Q: What is the target?

A: An ArsR family transcriptional regulator from Halorubrum, or possibly one domain of it. The site combines an exposed strand with neighboring helices and loops.

Q: The target sequence is: MPTAFPYRTPIDHTPRERSNIVVDHEQPSDVLQTVSSDTAQQILATLDDEPATTSDIAEATGTSTQNAKYHLDRLCEVDLVEAVDTWYSRKGTEMTVYALSVEELVVQFGDSISKTQR

The starting design, a 72-residue minibinder, is: QLVPDEAGGSLEFRLKLAGSRSFKEQIREFRRAARRQYRALRERMRRDPAARARFARLVLALEAFFREIENQ

Structure prediction before any mutation:
Amino acid sequence: MPTAFPYRTPIDHTPRERSNIVVDHEQPSDVLQTVSSDTAQQILATLDDEPATTSDIAEATGTSTQNAKYHLDRLCEVDLVEAVDTWYSRKGTEMTVYALSVEELVVQFGDSISKTQR
Amino acid sequence: QLVPDEAGGSLEFRLKLAGSRSFKEQIREFRRAARRQYRALRERMRRDPAARARFARLVLALEAFFREIENQ
């Protein structure tokens, strides 16, 4: 019988320096709507500390694993978080490891907006 | 950072996701800076009607940003 363990390989991941968004009054921003959530902000702070699984994030933020997964999926959709590895639970279940995709979000305002955003 | 003339008419805000500064603290600091810029922009719009539309769009974009980031 193999040794029961959480198996956690070291993570070698470096976030990109920045991601850019443009804000104007005519279009809502999925990125801003996603990061406005207190849970999303706590997830980002947790992942700043180190990469983590959904369970680790739920524990650190004090929310359910279902709610943590919901916010993780949204953060991945807007490219602020990404899956970077797999760890294994005591039962041998695969656990996705998440990390920050970028170190900062640059929010641009004004008439410098490119018409090529389509 | 604000690009102050009619050619630029733009501003950017750098939100650190990595680092010890809280999200809410960074937004609060940006709101204070934006209020100062808003007052300056309104005064320039009063003195320079030719630039009014450009600065008004910047103000609308800032209002939209705060509506989305704080009213959710």
């Amino acid at each position: 019988m193999p040794t029961a363990f959480p198996y956690r390989t070291p993570i070698d991941h470096t976030p990109r320096e920045r991601s850019n968004i443009v804000v104007d009054h005519e279009q809502p921003s999925d990125v801003l709507q996603t990061v406005s959530s207190d849970t999303a902000q706590q997830i980002l702070a947790t992942l700043d500390d180190e990469p983590a699984t959904t369970s680790d994030i739920a524990e650190a933020t004090g929310t359910s694993t279902q709610n943590a997964k919901y916010h993780l999926d949204r953060l991945c959709e807007v490219d602020l978080v990404e899956a970077v590895d797999t760890w294994y639970s005591r039962k041998g279940t695969e656990m996705t490891v998440y990390a920050l995709s970028v170190e900062e979000l640059v929010v641009q305002f004004g008439d410098s907006i490119s018409k090529t955003q389509r | 950072q604000l690009v102050p003339d009619e050619a630029g008419g733009s501003l950017e805000f750098r939100l650190k996701l990595a680092g010890s500064r809280s999200f809410k603290e960074q937004i609060r600091e940006f709101r204070r800076a934006a209020r100062r810029q808003y007052r300056a922009l309104r005064e320039r719009m009063r003195r320079d009607p030719a630039a009014r539309a450009r600065f008004a769009r910047l103000v609308l974009a800032l209002e939209a940003f705060f509506r989305e980031i704080e009213n959710q």

How do they meet?

A: Every structure and binding effect here is a computer prediction, not a measurement. Binder residues 11 to 18 run alongside target E103 to F109, joined by backbone hydrogen bonds. The binder's first helix reaches target V35, D38 and Q41, while its second covers target V23, H25, L32 and F109. Each mutant is compared with the parent, the best design so far, and its replacements are kept only if it outperforms that parent.

Q: What do L17H and F65R do together?

A: Predicted binding is much weaker. Binder residue 17, in a loop, loses its backbone hydrogen bond to target E103. In the second helix, R65 bonds to the backbone of target D24 and Q27, but loses V107 and brings charge among V23, L32 and F109. The pose shifts and the strands pair differently. Either replacement could be responsible.

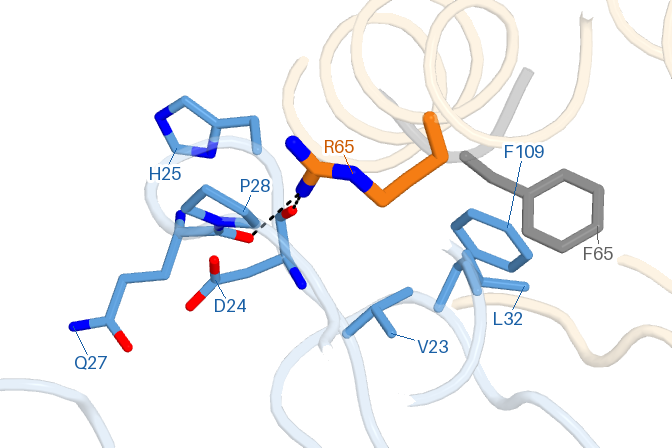
F65R near target V23, L32 and F109, with the old side chain gray, the new one orange and target residues blue. In every panel, a dashed line is a polar contact in that particular model; the text counts only contacts that most of the models share.

Q: What about I27Y with I69F?

A: This mutant outperforms in silico and becomes the parent. In the first helix, I27 has no lasting contact, whereas Y27 reaches target V35 and S36. In the second, I69 touches target S36, while F69 lies against L32 and Q33. The larger rings probably cover the target helix better, though their contributions are not separated here.

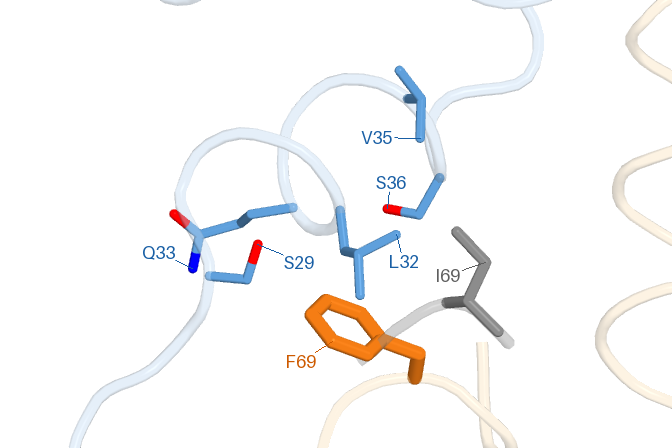
I69F beside target L32, Q33 and S36.

Q: How does F23W fare?

A: It is predicted to destabilize the complex. F23, in the binder's first helix, nestles against target V35, Q41 and L44. Tryptophan loses L44, suggesting that its double ring fits this spot less well.

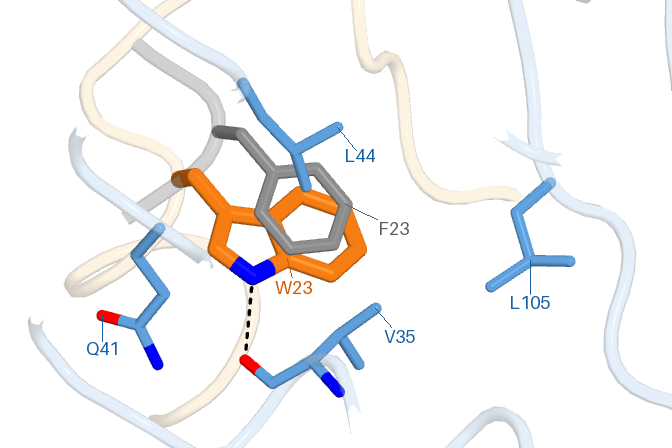
F23W among target V35, Q41 and L44.

Q: And F13Y with A61S?

A: Predicted binding is about the same, so neither is kept. On the binder strand, Y13 preserves the backbone bond to target V107 and the contact with F109. In the second helix, S61 trades alanine's contact with target D24 for one with F109 and a hydrogen bond to V23's backbone.

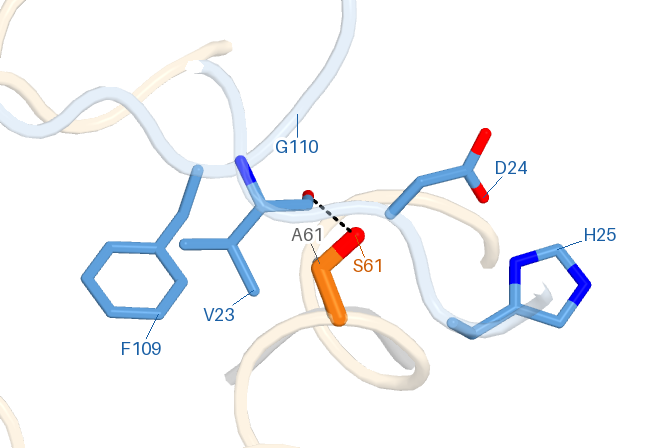
A61S near target V23, D24 and F109.

Q: What does K24P do?

A: Predicted binding is stronger, and this becomes the parent. The binder's lysine forms a salt bridge with target D38; proline gives that up and rests against Q41. Exposed salt bridges are often worth little, and proline near the start of the first helix may steady its shape.

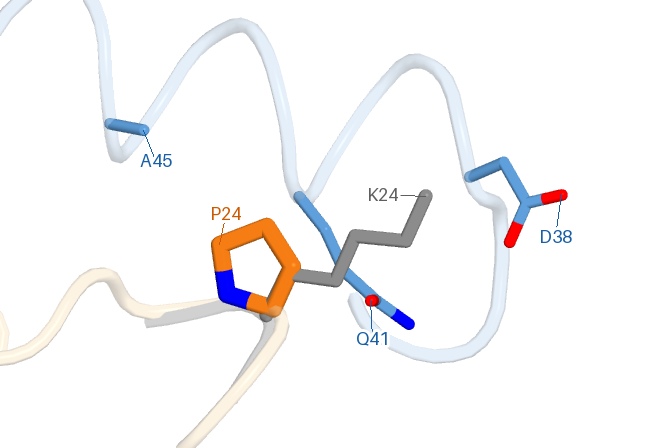
K24P near target D38 and Q41.

Q: How about F23Y?

A: It is expected to be a much weaker binder. The ring still meets target Q41 and L44 but loses V35. The added hydroxyl may be hard to accommodate in this partly nonpolar spot. As with tryptophan, the fit appears to leave little room beyond phenylalanine.

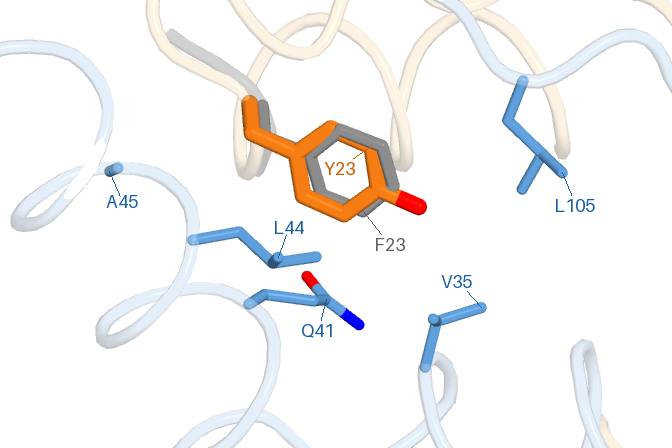
F23Y among target V35, Q41 and L44.

Q: What follows from L11M and Y27I?

A: The mutant underperforms in silico. On the strand, M11 keeps its backbone bond to target F109 and gains contact with that residue. Returning to isoleucine at binder position 27 loses target V35 and S36, leaving Q41. That lost coverage is a plausible cause, although L11M may contribute.

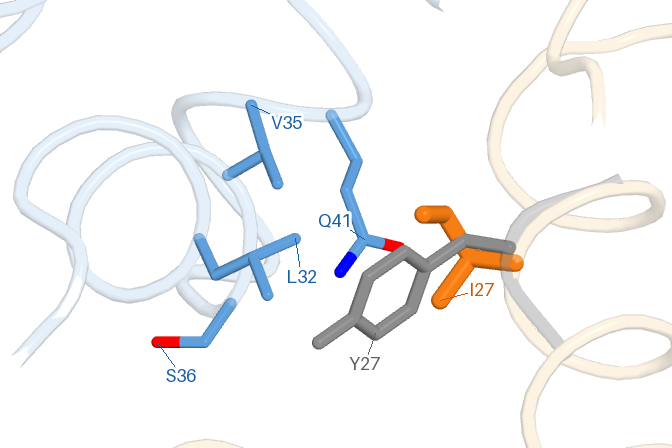
Y27I facing target V35, S36 and Q41.

Q: And G9T with K16P?

A: The predicted stability of the complex hardly changes. Binder loop position 9 only grazes target F109 to D111, and strand position 16 only brushes E103 and E104, before and after. The parent stays.

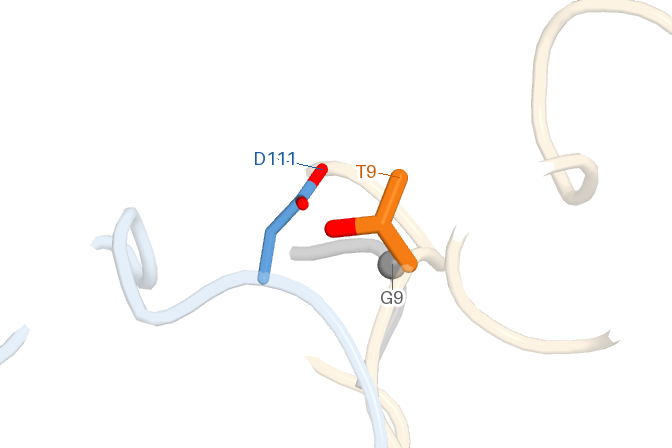
G9T near target D111.

Q: What about G19H with F65W?

A: It performs like the parent in silico and is not kept. Binder loop residue 19 goes from skimming target D48 to making a backbone hydrogen bond with it. W65 touches target L32 and F109 as phenylalanine does, so this patch seems to accept a larger ring.

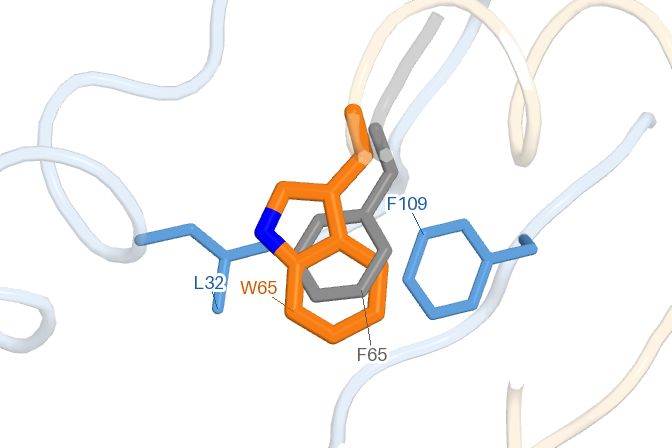
F65W against target L32 and F109.

Q: What happens with L62E?

A: Predicted binding is weaker. Both side chains reach from the binder's second helix to target F109. The likely cost is chemical: leucine suits a nonpolar ring, whereas glutamate must partly withdraw its charge from water.

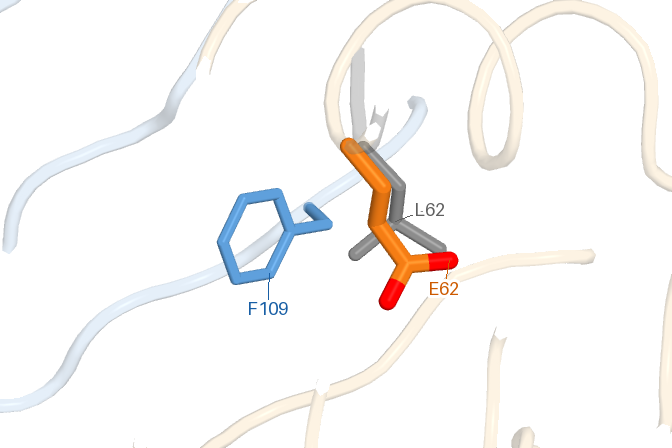
L62E beside target F109.

Q: And G9T alone?

A: Predicted binding is essentially unchanged. Threonine, like glycine, remains at the fringe of target F109, G110 and D111.

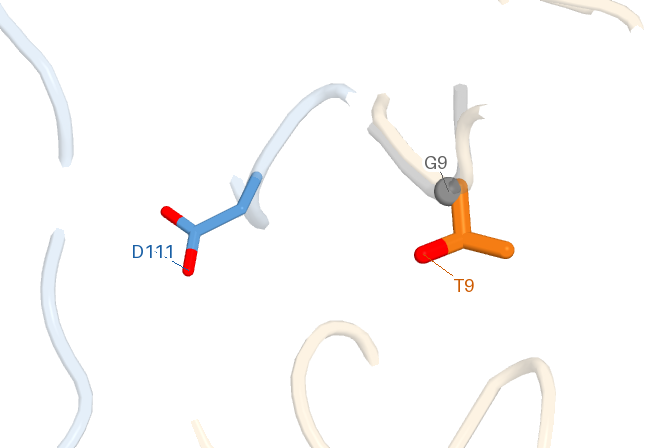
G9T beside target D111.

Q: What does L60R do?

A: It is expected to bind about as well as the parent. Either side chain lies against target H25 from the second helix, and arginine's charged tip can probably stay in water.

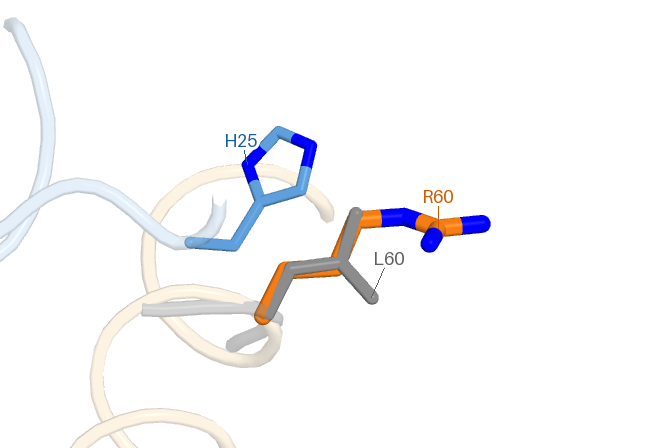
L60R next to target H25.

Q: And A61S on its own?

A: It ties with the parent in silico. Serine keeps target F109, loses D24 and again bonds to V23's backbone. That bond may only repay the cost of taking the hydroxyl out of water.

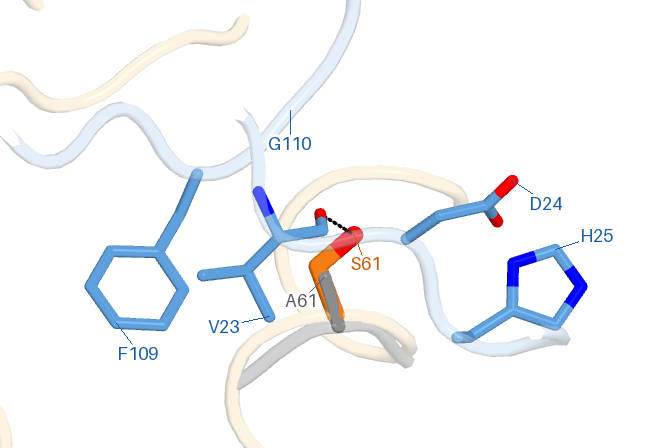
A61S alongside target V23, D24 and F109.

Q: How do R14Y and L17F fare?

A: Together they are predicted to destabilize the complex. On the strand, Y14 keeps target V106 and avoids arginine's like-charge approach to target R18, but forfeits the salt bridge with E104. F17 retains leucine's contacts and adds target L44 and V102, while neighboring binder A18 loses its backbone bond to E103. Either loss might outweigh the added contacts.

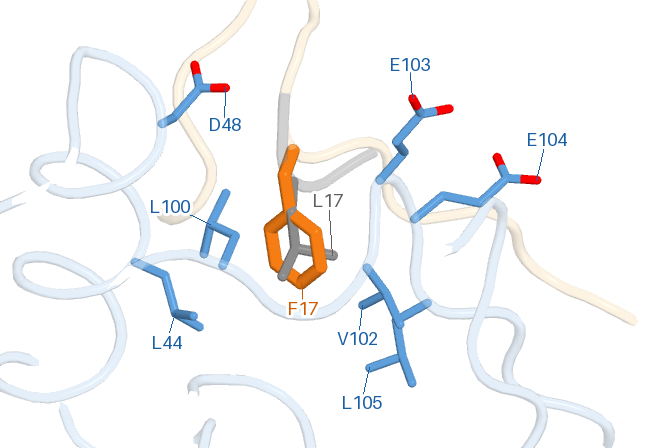
L17F among target L44, L100 and V102 to L105.

Q: What about Y27R?

A: It underperforms by a wide margin in silico. Tyrosine lies across target V35, S36 and Q41; arginine loses V35 and scarcely reaches the other two. Binder P24 also loses Q41. Together with the isoleucine mutant, this suggests that a broad ring suits this surface.

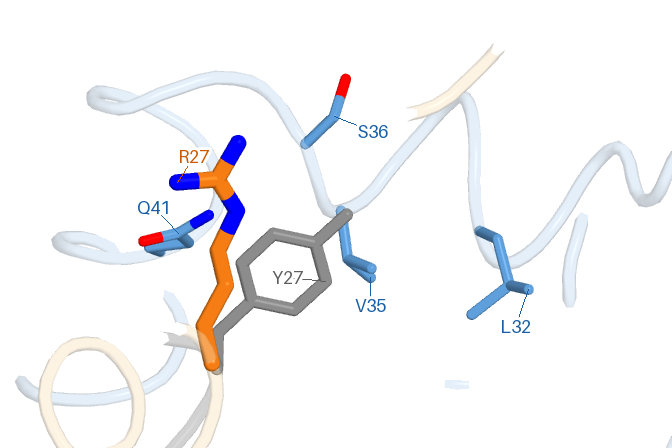
Y27R facing target V35, S36 and Q41.

Q: And F65W with F69S?

A: Predicted binding stays level, so the parent stands. W65 again keeps target L32 and F109, but S69 gives up phenylalanine's contacts with L32, Q33 and S36. F69 thus looks dispensable, at least beside W65, hinting that Y27 supplies more of their earlier joint gain.

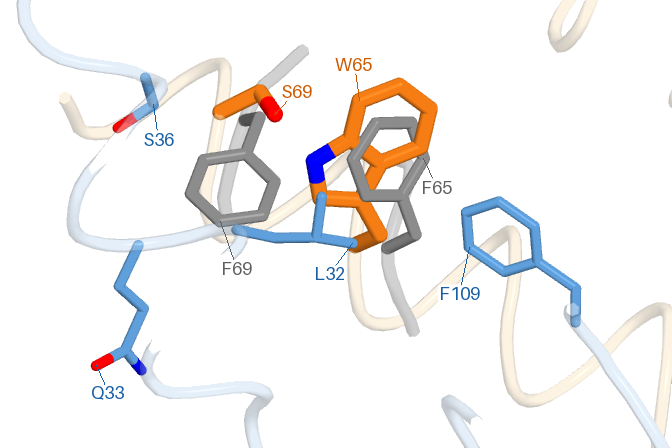
F65W and F69S near target L32, Q33, S36 and F109.

Q: What do G8L and L62A do?

A: This mutant is expected to be a weaker binder. Loop position 8 stays peripheral, with leucine skimming target S112 as well as D111. A62 still touches target F109 but offers less nonpolar surface. That fits a preference for leucine there, though losing the flexible glycine could also matter.

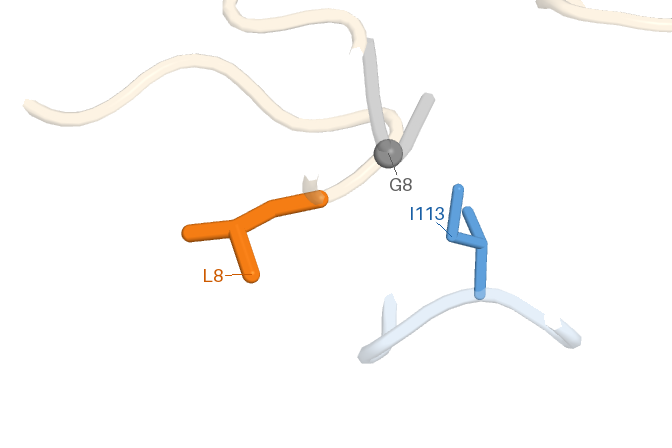
G8L near target I113.

Q: How about L11V with E12R?

A: The complex is predicted to be about as stable, and neither is kept. V11 preserves the backbone bond to target F109 and gains contact with it. R12 keeps target V106 and adds Q108. The strand pairing appears to tolerate both, despite the charge reversal.

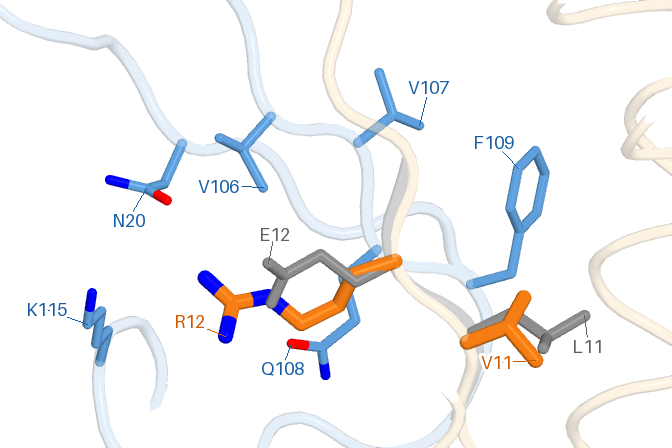
L11V and E12R along target V106 to F109.

Q: And L15R with A18M?

A: Predicted binding is far weaker. In the parent, binder L15 and A18 make backbone bonds to target L105 and E103. The mutant has no reliable modelled placement, so contacts cannot explain the result. Charge near the nonpolar target strand, or added bulk in the binder loop, might disrupt the pairing.

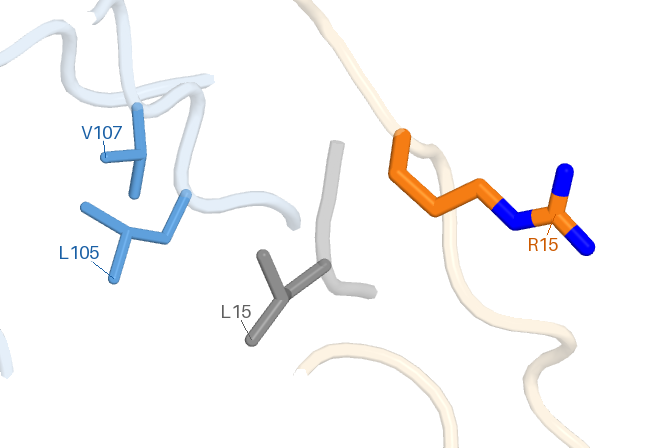
L15R near target L105 and V107, with the mutant overlaid on the parent's pose.

Q: Which design is best overall?

A: The one carrying I27Y, I69F and K24P. It outperforms the start in silico, and its interface is predicted with confidence. Its sequence is: QLVPDEAGGSLEFRLKLAGSRSFPEQYREFRRAARRQYRALRERMRRDPAARARFARLVLALEAFFREFENQ

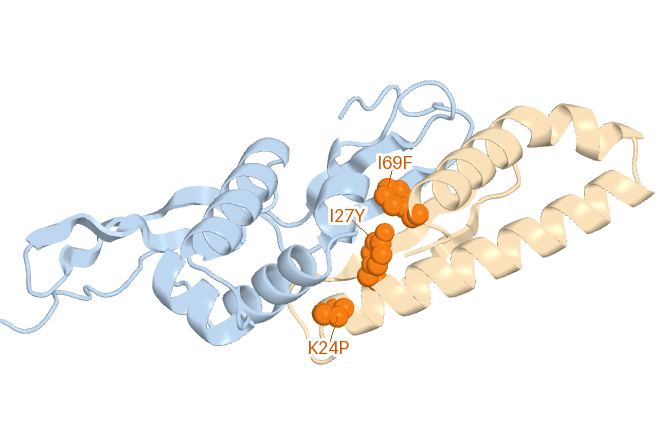
The whole final complex, with the target pale blue, the binder pale orange and side chains differing from the start as orange spheres.

Q: What does this target want from a binder?

A: The predictions favor backbone pairing of binder residues 11, 13, 15, 17 and 18 with target F109, V107, L105 and E103. They also favor keeping binder R14 opposite target E104, along with L15, L17 and A18, although these are only tested in paired replacements.

Against the target helix, they favor phenylalanine at binder position 23, proline at 24 and tyrosine at 27. Around target F109 and L32, they favor leucine at 62 and an aromatic ring at 65. Binder positions 9, 60 and 61 accept the replacements tried without gain, and 69 appears flexible in its needs.

The predictions argue against enlarging binder F23, placing charge at 27 or 62, and probably placing it at 15 or 65. Extra contacts or hydrogen bonds alone do not ensure stronger predicted binding.